The target was an archaeal protein containing an N-acetyltransferase domain. The site on it ran across helices and adjoining strands and loops, a surface rich in aromatic side chains with charged and polar groups among them.

The target's sequence was: MKIRRATMEDFEKLKEIKILSKNEEIKYSNTLNPISENKEIYYFYLKKDLTYKNRGVFIALDDNKVIGIILAQYFKPLVISKYSKKGYISNLYILKSHRRKKIGVKLAEHALKWLKKNNVGHVNLEIHVDNKAALKLYNKLGFKDYTVKLAKEI

The starting binder, a helical miniprotein of 70 residues, was: QKTIDEVLEEMDNASPEEREEIAREAYNSLKSPEEKEELIRRAFDFIVQPERELTYNYARIFFKLQKEDQ

Predicted complex (target, then binder):
Amino acid sequence: MKIRRATMEDFEKLKEIKILSKNEEIKYSNTLNPISENKEIYYFYLKKDLTYKNRGVFIALDDNKVIGIILAQYFKPLVISKYSKKGYISNLYILKSHRRKKIGVKLAEHALKWLKKNNVGHVNLEIHVDNKAALKLYNKLGFKDYTVKLAKEI
Amino acid sequence: QKTIDEVLEEMDNASPEEREEIAREAYNSLKSPEEKEELIRRAFDFIVQPERELTYNYARIFFKLQKEDQ
């Protein structure tokens, strides 16, 4: 198993895991609209993630099969901030057949290393409260609660 | 004369119908492919929260605009 940054050469073999990742993410959301049947919109976004300098798609490979993916990005904040660059991590997904092998931790560590190499001083992410596995993973990596979103049906 | 970030803030605060038109006016006012890519890149930076509706809406809008431009 190896971990590396993906490029456009990987685009076709990333399509399947991208859709799997999105389908799992929908399970946690009560407020997201269903995804459009036009998968080309997701592929458009993936192409930008693979090509923009400030975005890193990192993949775990087992015998050339993509078994895990994570996205990291950095940007200049919109508001005045004591950080010149902020980072964001999202879209961590491991094939069900390869879970509980610390692949997620290794992908997240690789993403954090890449962000640090790019002079990012503050990294955040958002996890649905019901995603206990991701919460445990990122807590082990030193992430702390930052904000709380609350919702009520009326 | 609006900056990219001002356009994106206006889009974020707009109704879904108005958002596409704001994006269209800004996108079509840019002359080079490089400037258009910078608008898109910065738009995707702006949507850093995992609310998939906003990410999908921006991706849908700019997918449409780039397809029209081709």
């Amino acid at each position: 198993m190896k971990i590396r940054r993906a490029t456009m050469e990987d685009f076709e073999k990333l399509k399947e895991i991208k859709i799997l990742s999105k389908n799992e993410e929908i399970k946690y959301s009560n407020t997201l609209n269903p995804i459009s049947e036009n998968k080309e919109i997701y592929y458009f976004y993936l192409k930008k993630d693979l090509t923009y300098k400030n975005r890193g798609v990192f993949i775990a490979l087992d015998d050339n099969k993509v078994i895990g993916i994570i996205l990291a990005q950095y940007f200049k904040p919109l508001v005045i901030s004591k950080y010149s660059k902020k980072g964001y991590i999202s879209n961590l997904y491991i094939l069900k057949s390869h879970r509980r092998k610390k692949i997620g931790v290794k992908l997240a560590e690789h993403a954090l290393k890449w962000l640090k190499k790019n002079n990012v001083g503050h990294v955040n992410l958002e996890i649905h409260v019901d995603n206990k596995a991701a919460l445990k993973l990122y807590n082990k990596l030193g992430f702390k609660d930052y904000t709380v979103k609350l919702a009520k049906e009326i | 004369q609006k900056t990219i970030d001002e356009v994106l803030e206006e889009m974020d605060n707009a109704s879904p119908e108005e958002r596409e038109e704001i994006a269209r006016e800004a996108y079509n006012s840019l002359k080079s492919p490089e400037e258009k890519e910078e608008l898109i890149r910065r738009a995707f930076d702006f949507i850093v929260q995992p609310e998939r509706e906003l990410t999908y809406n921006y991706a849908r809008i700019f997918f449409k605009l780039q397809k029209e431009d081709q």

All the structures and binding effects here were computed, and experiments would be needed to confirm them.

The binder met the target mainly through two helices. Helix 3 ran past the target's K48, Y52, N54 and F75, while helix 4 lay against its I41, Y42, F44 and Y45. Each step made one or more replacements in the incumbent, the best binder so far, and was judged against it.

We begin with E51L, whose predicted consequence was preserved binding. The glutamate, in a binder loop, had only grazed the target's K149, and the leucine found no steady partner. Trading charge for a hydrophobic group probably mattered little so far out on the edge. The starting design remained the incumbent.

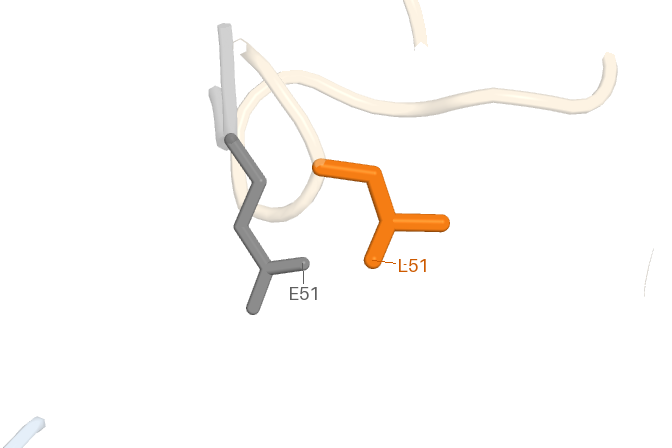
E51L, with the old binder overlaid on the new pose and the old side chain gray, the new orange; target residues, blue in these close-ups, are too distant to appear. In every panel, a dashed line is a polar contact in that particular model; the text counts only contacts that most of the models share.

When D5E+E51K+R60W was introduced, modelled binding stayed about the same. Position 5, in helix 1, gave up its contact with the target's L78, and K51 touched nothing steadily. In helix 4, tryptophan kept the arginine's contact with the target's I41 and also reached N38. The extra aromatic surface came with no net gain, and the set was dropped.

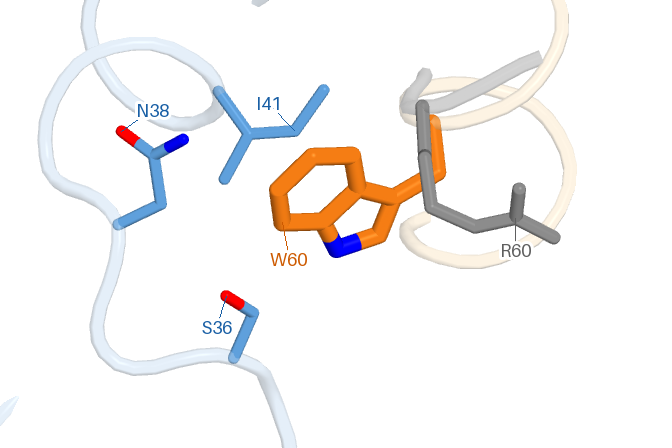
R60W beside the target's S36, N38 and I41.

The computed grip of the F44Y+D45G+K67Y variant loosened sharply. In helix 3, the binder's F44 had nestled against the target's F44, Y45 and K48, while D45 had hydrogen-bonded to the target's N54 and lain against F75. Position 67 had no steady partner. The variant could not be placed reliably, so its new contacts were unknown. Burying a hydroxyl or putting glycine in a helix could each have been costly.

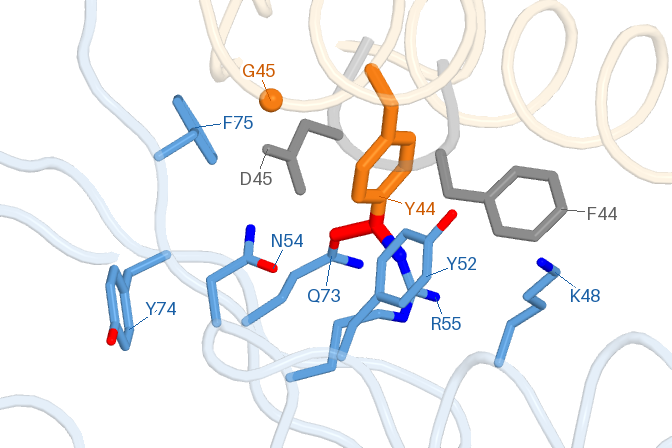
F44Y+D45G near the target's K48, Y52, N54, R55 and F75.

With D45F alone, the binder's predicted hold loosened, again without a trustworthy pose. An aromatic ring might seem a natural partner for the target's F75, but phenylalanine cannot hydrogen-bond to its N54, and the target's R55 was close by. I would infer that this spot suited a small, acidic side chain.

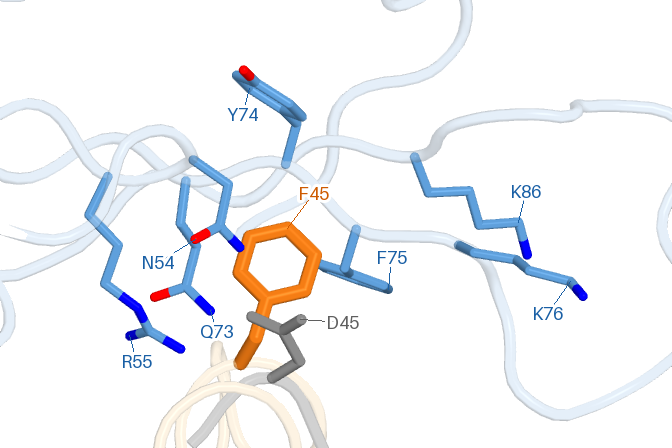
D45F overlaid on the earlier design's pose, near the target's N54, R55 and F75.

Under Y56L, interaction with the target was predicted to be essentially unaffected. This tyrosine in helix 4 had hydrogen-bonded to the target's S36 and rested against S36, I41 and Y42. Leucine kept only Y42, which suggested that hydrophobic contact there could suffice without the hydroxyl. The incumbent stayed.

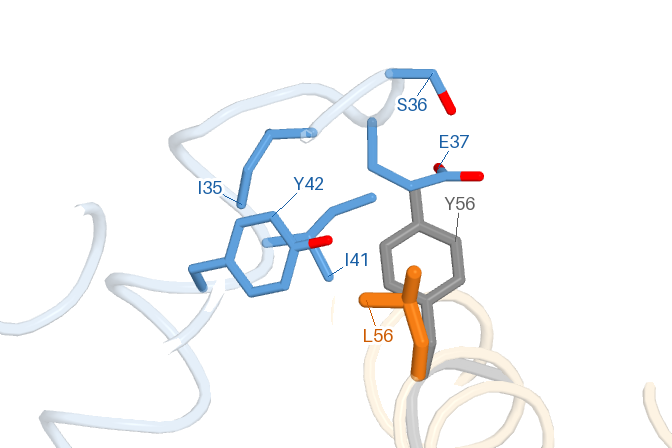
Y56L beside the target's S36, I41 and Y42.

Next came F63Y, and its predicted consequence was strengthened binding. Both rings, near the end of helix 4, lay against the target's E40, I41 and F44. The hydroxyl showed no hydrogen bond of its own, though a polar tip may have suited the edge of a hydrophobic patch. Elsewhere, the binder's Y56 gained a hydrogen bond to the backbone of the target's N38, while other contacts lapsed, so the cause was unclear. F63Y became the incumbent.

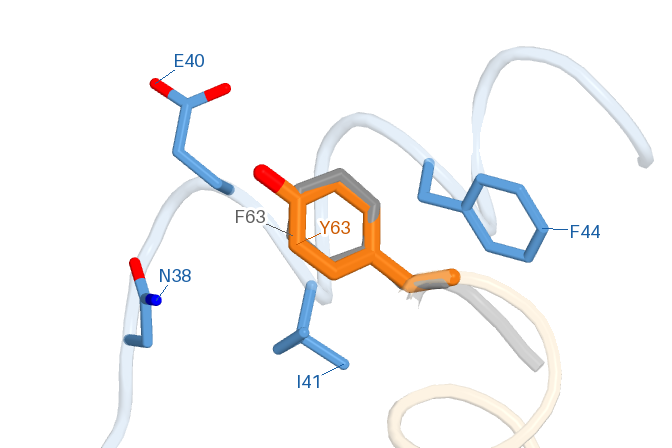
F63Y against the target's N38, E40, I41 and F44.

When E37L was introduced, modelled binding weakened. This glutamate in helix 3 had formed a salt bridge with the target's K48 and hydrogen bonds with Y52. Leucine made no steady contact. With no other replacement present, the lost polar pairing was the likely cause, and the glutamate stayed.

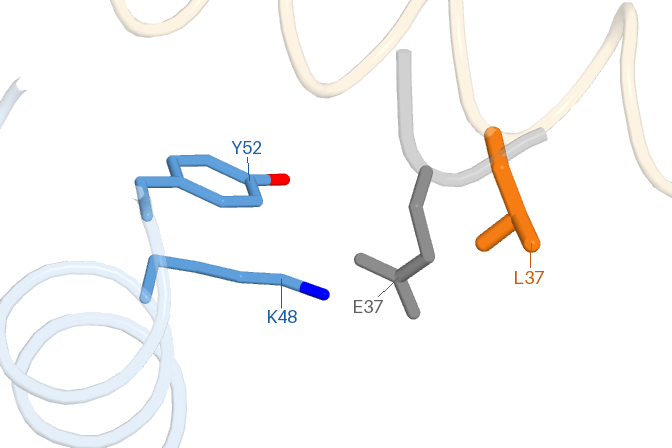
E37L near the target's K48 and Y52.

The computed grip of the V48T+P50F+T55I variant tightened. At the end of helix 3, threonine kept the valine's contact with the target's F75 and added Y88. Phenylalanine reached the target's L78, where proline had only brushed Y88 and E126. In helix 4, isoleucine offered the target's Y45 a more hydrophobic partner than threonine had. The binder's Q49 also settled against the target's F75 and L78. Better packing was a plausible explanation, though no single replacement could claim it. All three joined the incumbent.

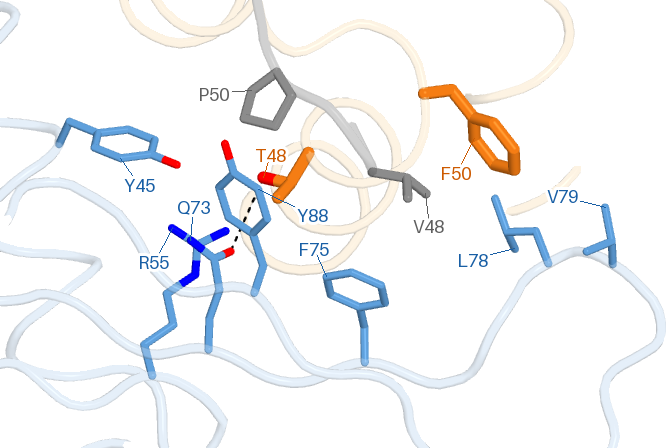
V48T+P50F near the target's F75, L78 and Y88.

With Y56I, the predicted hold loosened greatly. The tyrosine had been lying against the target's I41 and Y42, and the variant had no dependable pose. Since leucine had been tolerated, albeit in an earlier binder, shape may have been the trouble: isoleucine branches right beside the backbone and fits a helical interface differently.

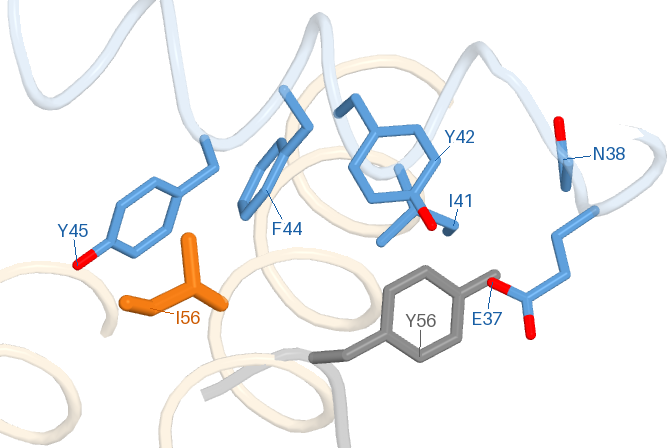
Y56I overlaid on the earlier design's pose, near the target's I41, Y42 and Y45.

Under F50M+I55N+Y56F, interaction was predicted to be strongly disfavoured. Methionine only skimmed the target's L78, asparagine scarcely reached its Y45, and phenylalanine kept its Y42 but lost I41. Hydrophobic packing had thinned at all three positions, so the blame could not be assigned to one.

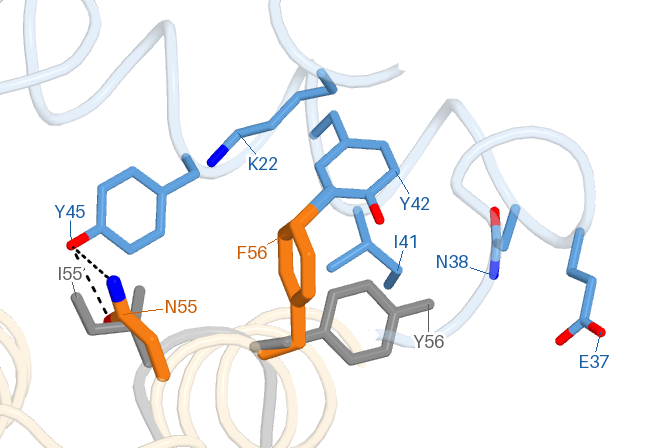
I55N+Y56F near the target's I41, Y42 and Y45.

The predicted consequence of E37Y+Y63K+Q66W was greatly weakened binding. The set removed the acid paired with the target's K48, the ring covering its I41 and F44, and a helix 4 glutamine that had touched its F44 and hydrogen-bonded to K48. No reliable pose emerged, but stripping the polar partners from that lysine could well have contributed.

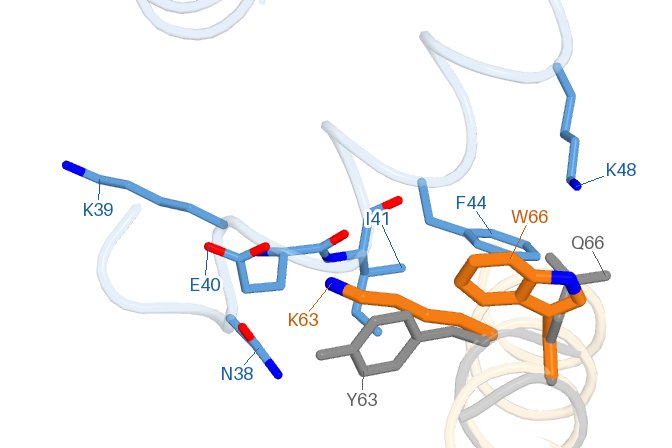
Y63K+Q66W overlaid on the earlier design's pose, near the target's E40, I41, F44 and K48.

When D45Y+E53D+Y56R was introduced, modelled binding weakened severely, and the placement was uncertain. The incumbent's D45 had a salt bridge to the target's R55 as well as its hydrogen bond to N54, and an aromatic ring once more displaced it. Arginine brought charge to a position that had faced the target's I41 and Y42, while position 53 had no steady contact to lose. Either of the interface replacements might have been responsible.

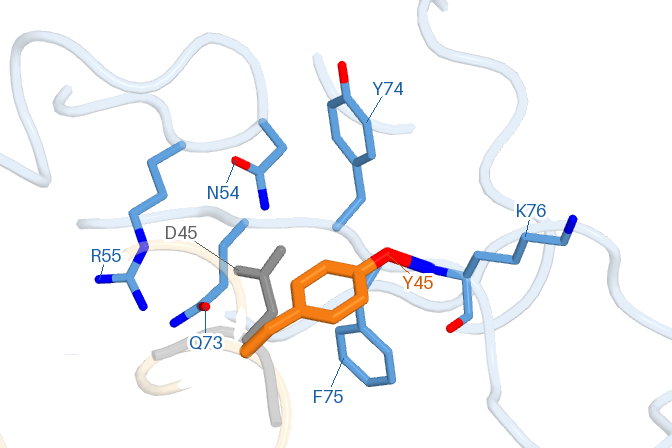
D45Y near the target's N54, R55 and F75.

The computed grip of the V7I+Y56F+R60K variant loosened sharply. Position 7, in helix 1, stayed off the interface. Phenylalanine touched the target's N38, I41 and Y42, and lysine kept the arginine's contact with I41. The pose shifted, and the binder's E37 lost a backbone hydrogen bond to the target's Y52, but the contacts did not explain so large a loss.

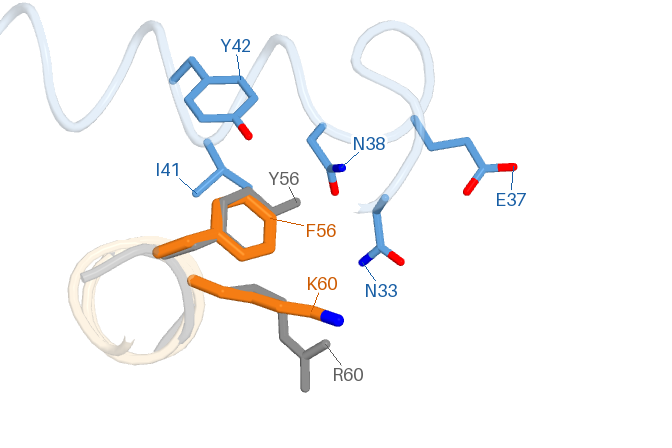
Y56F+R60K near the target's N38, I41 and Y42.

With R41Q, the predicted hold tightened. In the incumbent, this helix 3 arginine only leaned on the target's Y52. Glutamine kept that contact and added a hydrogen bond to the target's N54. Its neutral amide can both donate and accept hydrogen bonds, and it may also have sat more comfortably near the target's positive K48 and R55. R41Q was carried forward.

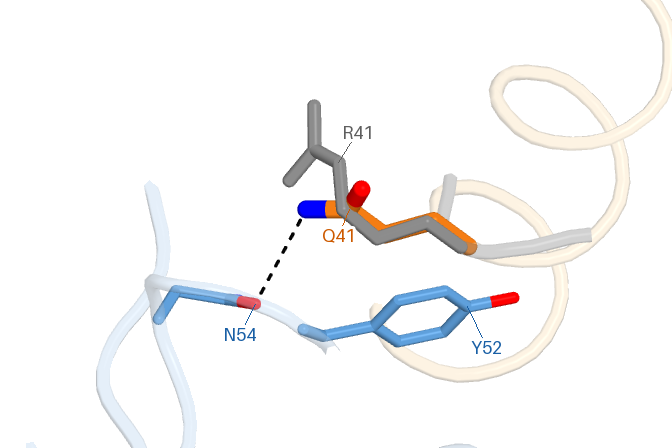
R41Q beside the target's Y52 and N54.

Under I40V+Q41D+R60G, interaction was predicted to be heavily disfavoured, with no credible pose. The binder's I40 had only grazed the target's K48 and Y52. Aspartate shortened and charged the side chain that had reached the target's N54, while glycine erased a contact with its I41 and may have destabilised helix 4. These effects could not be separated.

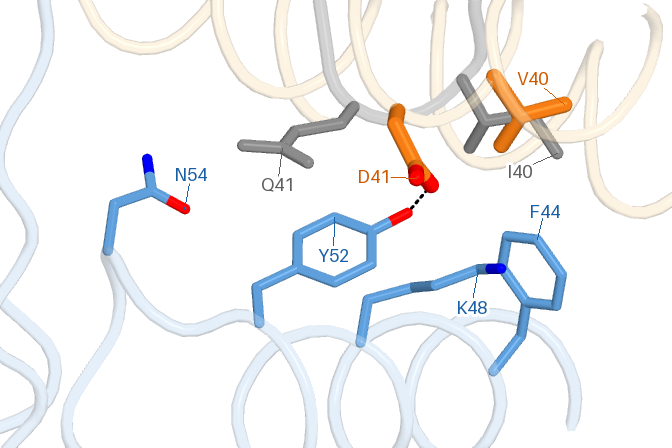
I40V+Q41D near the target's F44, K48, Y52 and N54.

The predicted consequence of Y56F+N57S+Q66E was strengthened binding. Phenylalanine kept the target's Y42 and Y45, while letting go of K22 and I41, and position 57 stayed clear of the target. Glutamate retained the contact with the target's F44 and turned a hydrogen bond with K48 into a salt bridge. That charge pairing was an appealing explanation, though it was never tested alone. Y56F had now appeared in both losses and a gain, so its own effect remained unresolved. All three entered the incumbent.

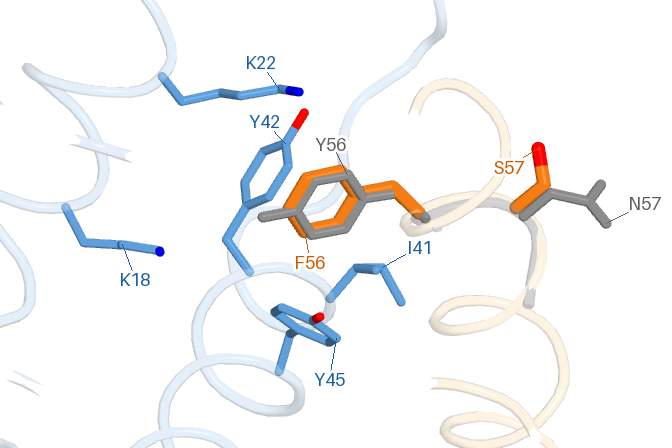
Y56F+N57S near the target's K22, I41, Y42 and Y45.

When E37L+I40T+I55V was introduced, modelled binding weakened greatly. Leucine still touched the target's Y52 but lost the salt bridge to K48, echoing E37L alone. Threonine remained as marginal as I40 had been, and valine met the target's Y45 with a smaller surface. The binder's T48 also left the target's F75. The missing acid was probably part of the cost.

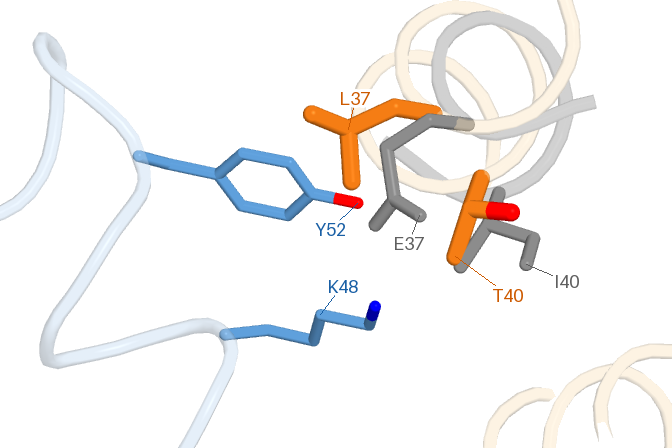
E37L+I40T near the target's K48 and Y52.

The computed grip of the Q41T variant loosened sharply. Threonine stayed against the target's Y52 and even hydrogen-bonded to it, but it lost the link to N54. Being polar was apparently not enough, and glutamine's reach and unbranched shape probably mattered too. The incumbent stood.

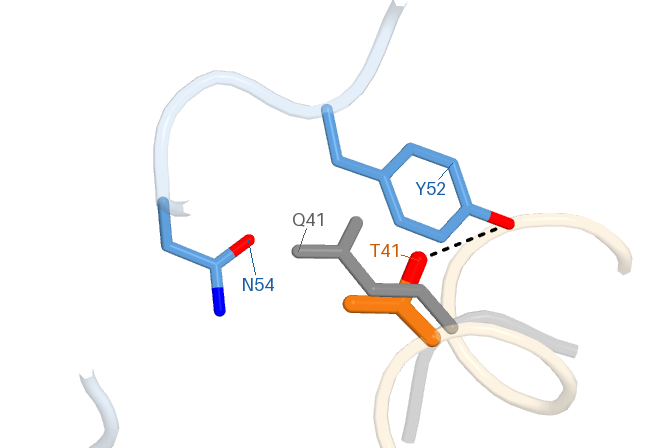
Q41T beside the target's Y52 and N54.

The best design overall therefore carried R41Q+V48T+P50F+T55I+Y56F+N57S+F63Y+Q66E. It was predicted to bind far better than the starting design, with a confidently modelled interface.

Its sequence was: QKTIDEVLEEMDNASPEEREEIAREAYNSLKSPEEKEELIQRAFDFITQFERELIFSYARIFYKLEKEDQ

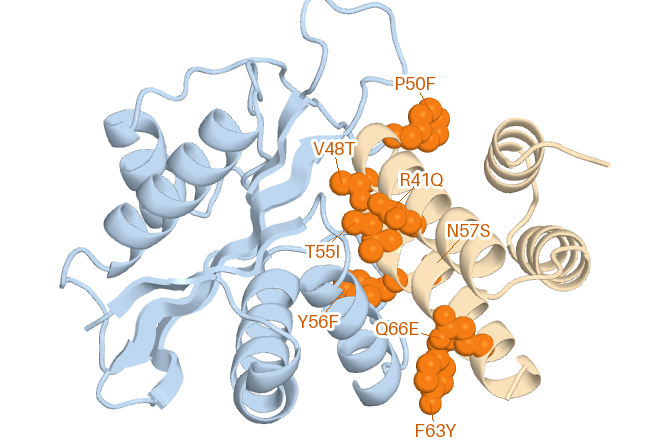
The final complex, with the target pale blue, the binder pale orange and the side chains that differ from the start as orange spheres.

So what did this target want? The predictions favoured hydrophobic cover over its I41, Y42, F44 and Y45, supplied by the binder's F44, I55, F56, A59, F62 and Y63. At position 63 they preferred tyrosine to phenylalanine, and at 56 an aromatic ring or leucine could serve, depending on the background. The binder's F46, T48 and Q49 covered the target's F75, L78 and Y88 between them.

Around that packing, the predictions favoured well-placed polar groups: glutamate at binder position 37 for the target's K48, probably another at 66, glutamine at 41 for its Y52 and N54, and aspartate at 45 for its N54 and R55. The binder's R52 also paired with the target's E126, though it was never varied.

The clearest things to avoid, each predicted to weaken binding by itself, were leucine at binder position 37, threonine at 41, phenylalanine at 45 and isoleucine at 56. Glycine in the interface helices appeared only in losing combinations, and changing loop position 51 brought no predicted benefit.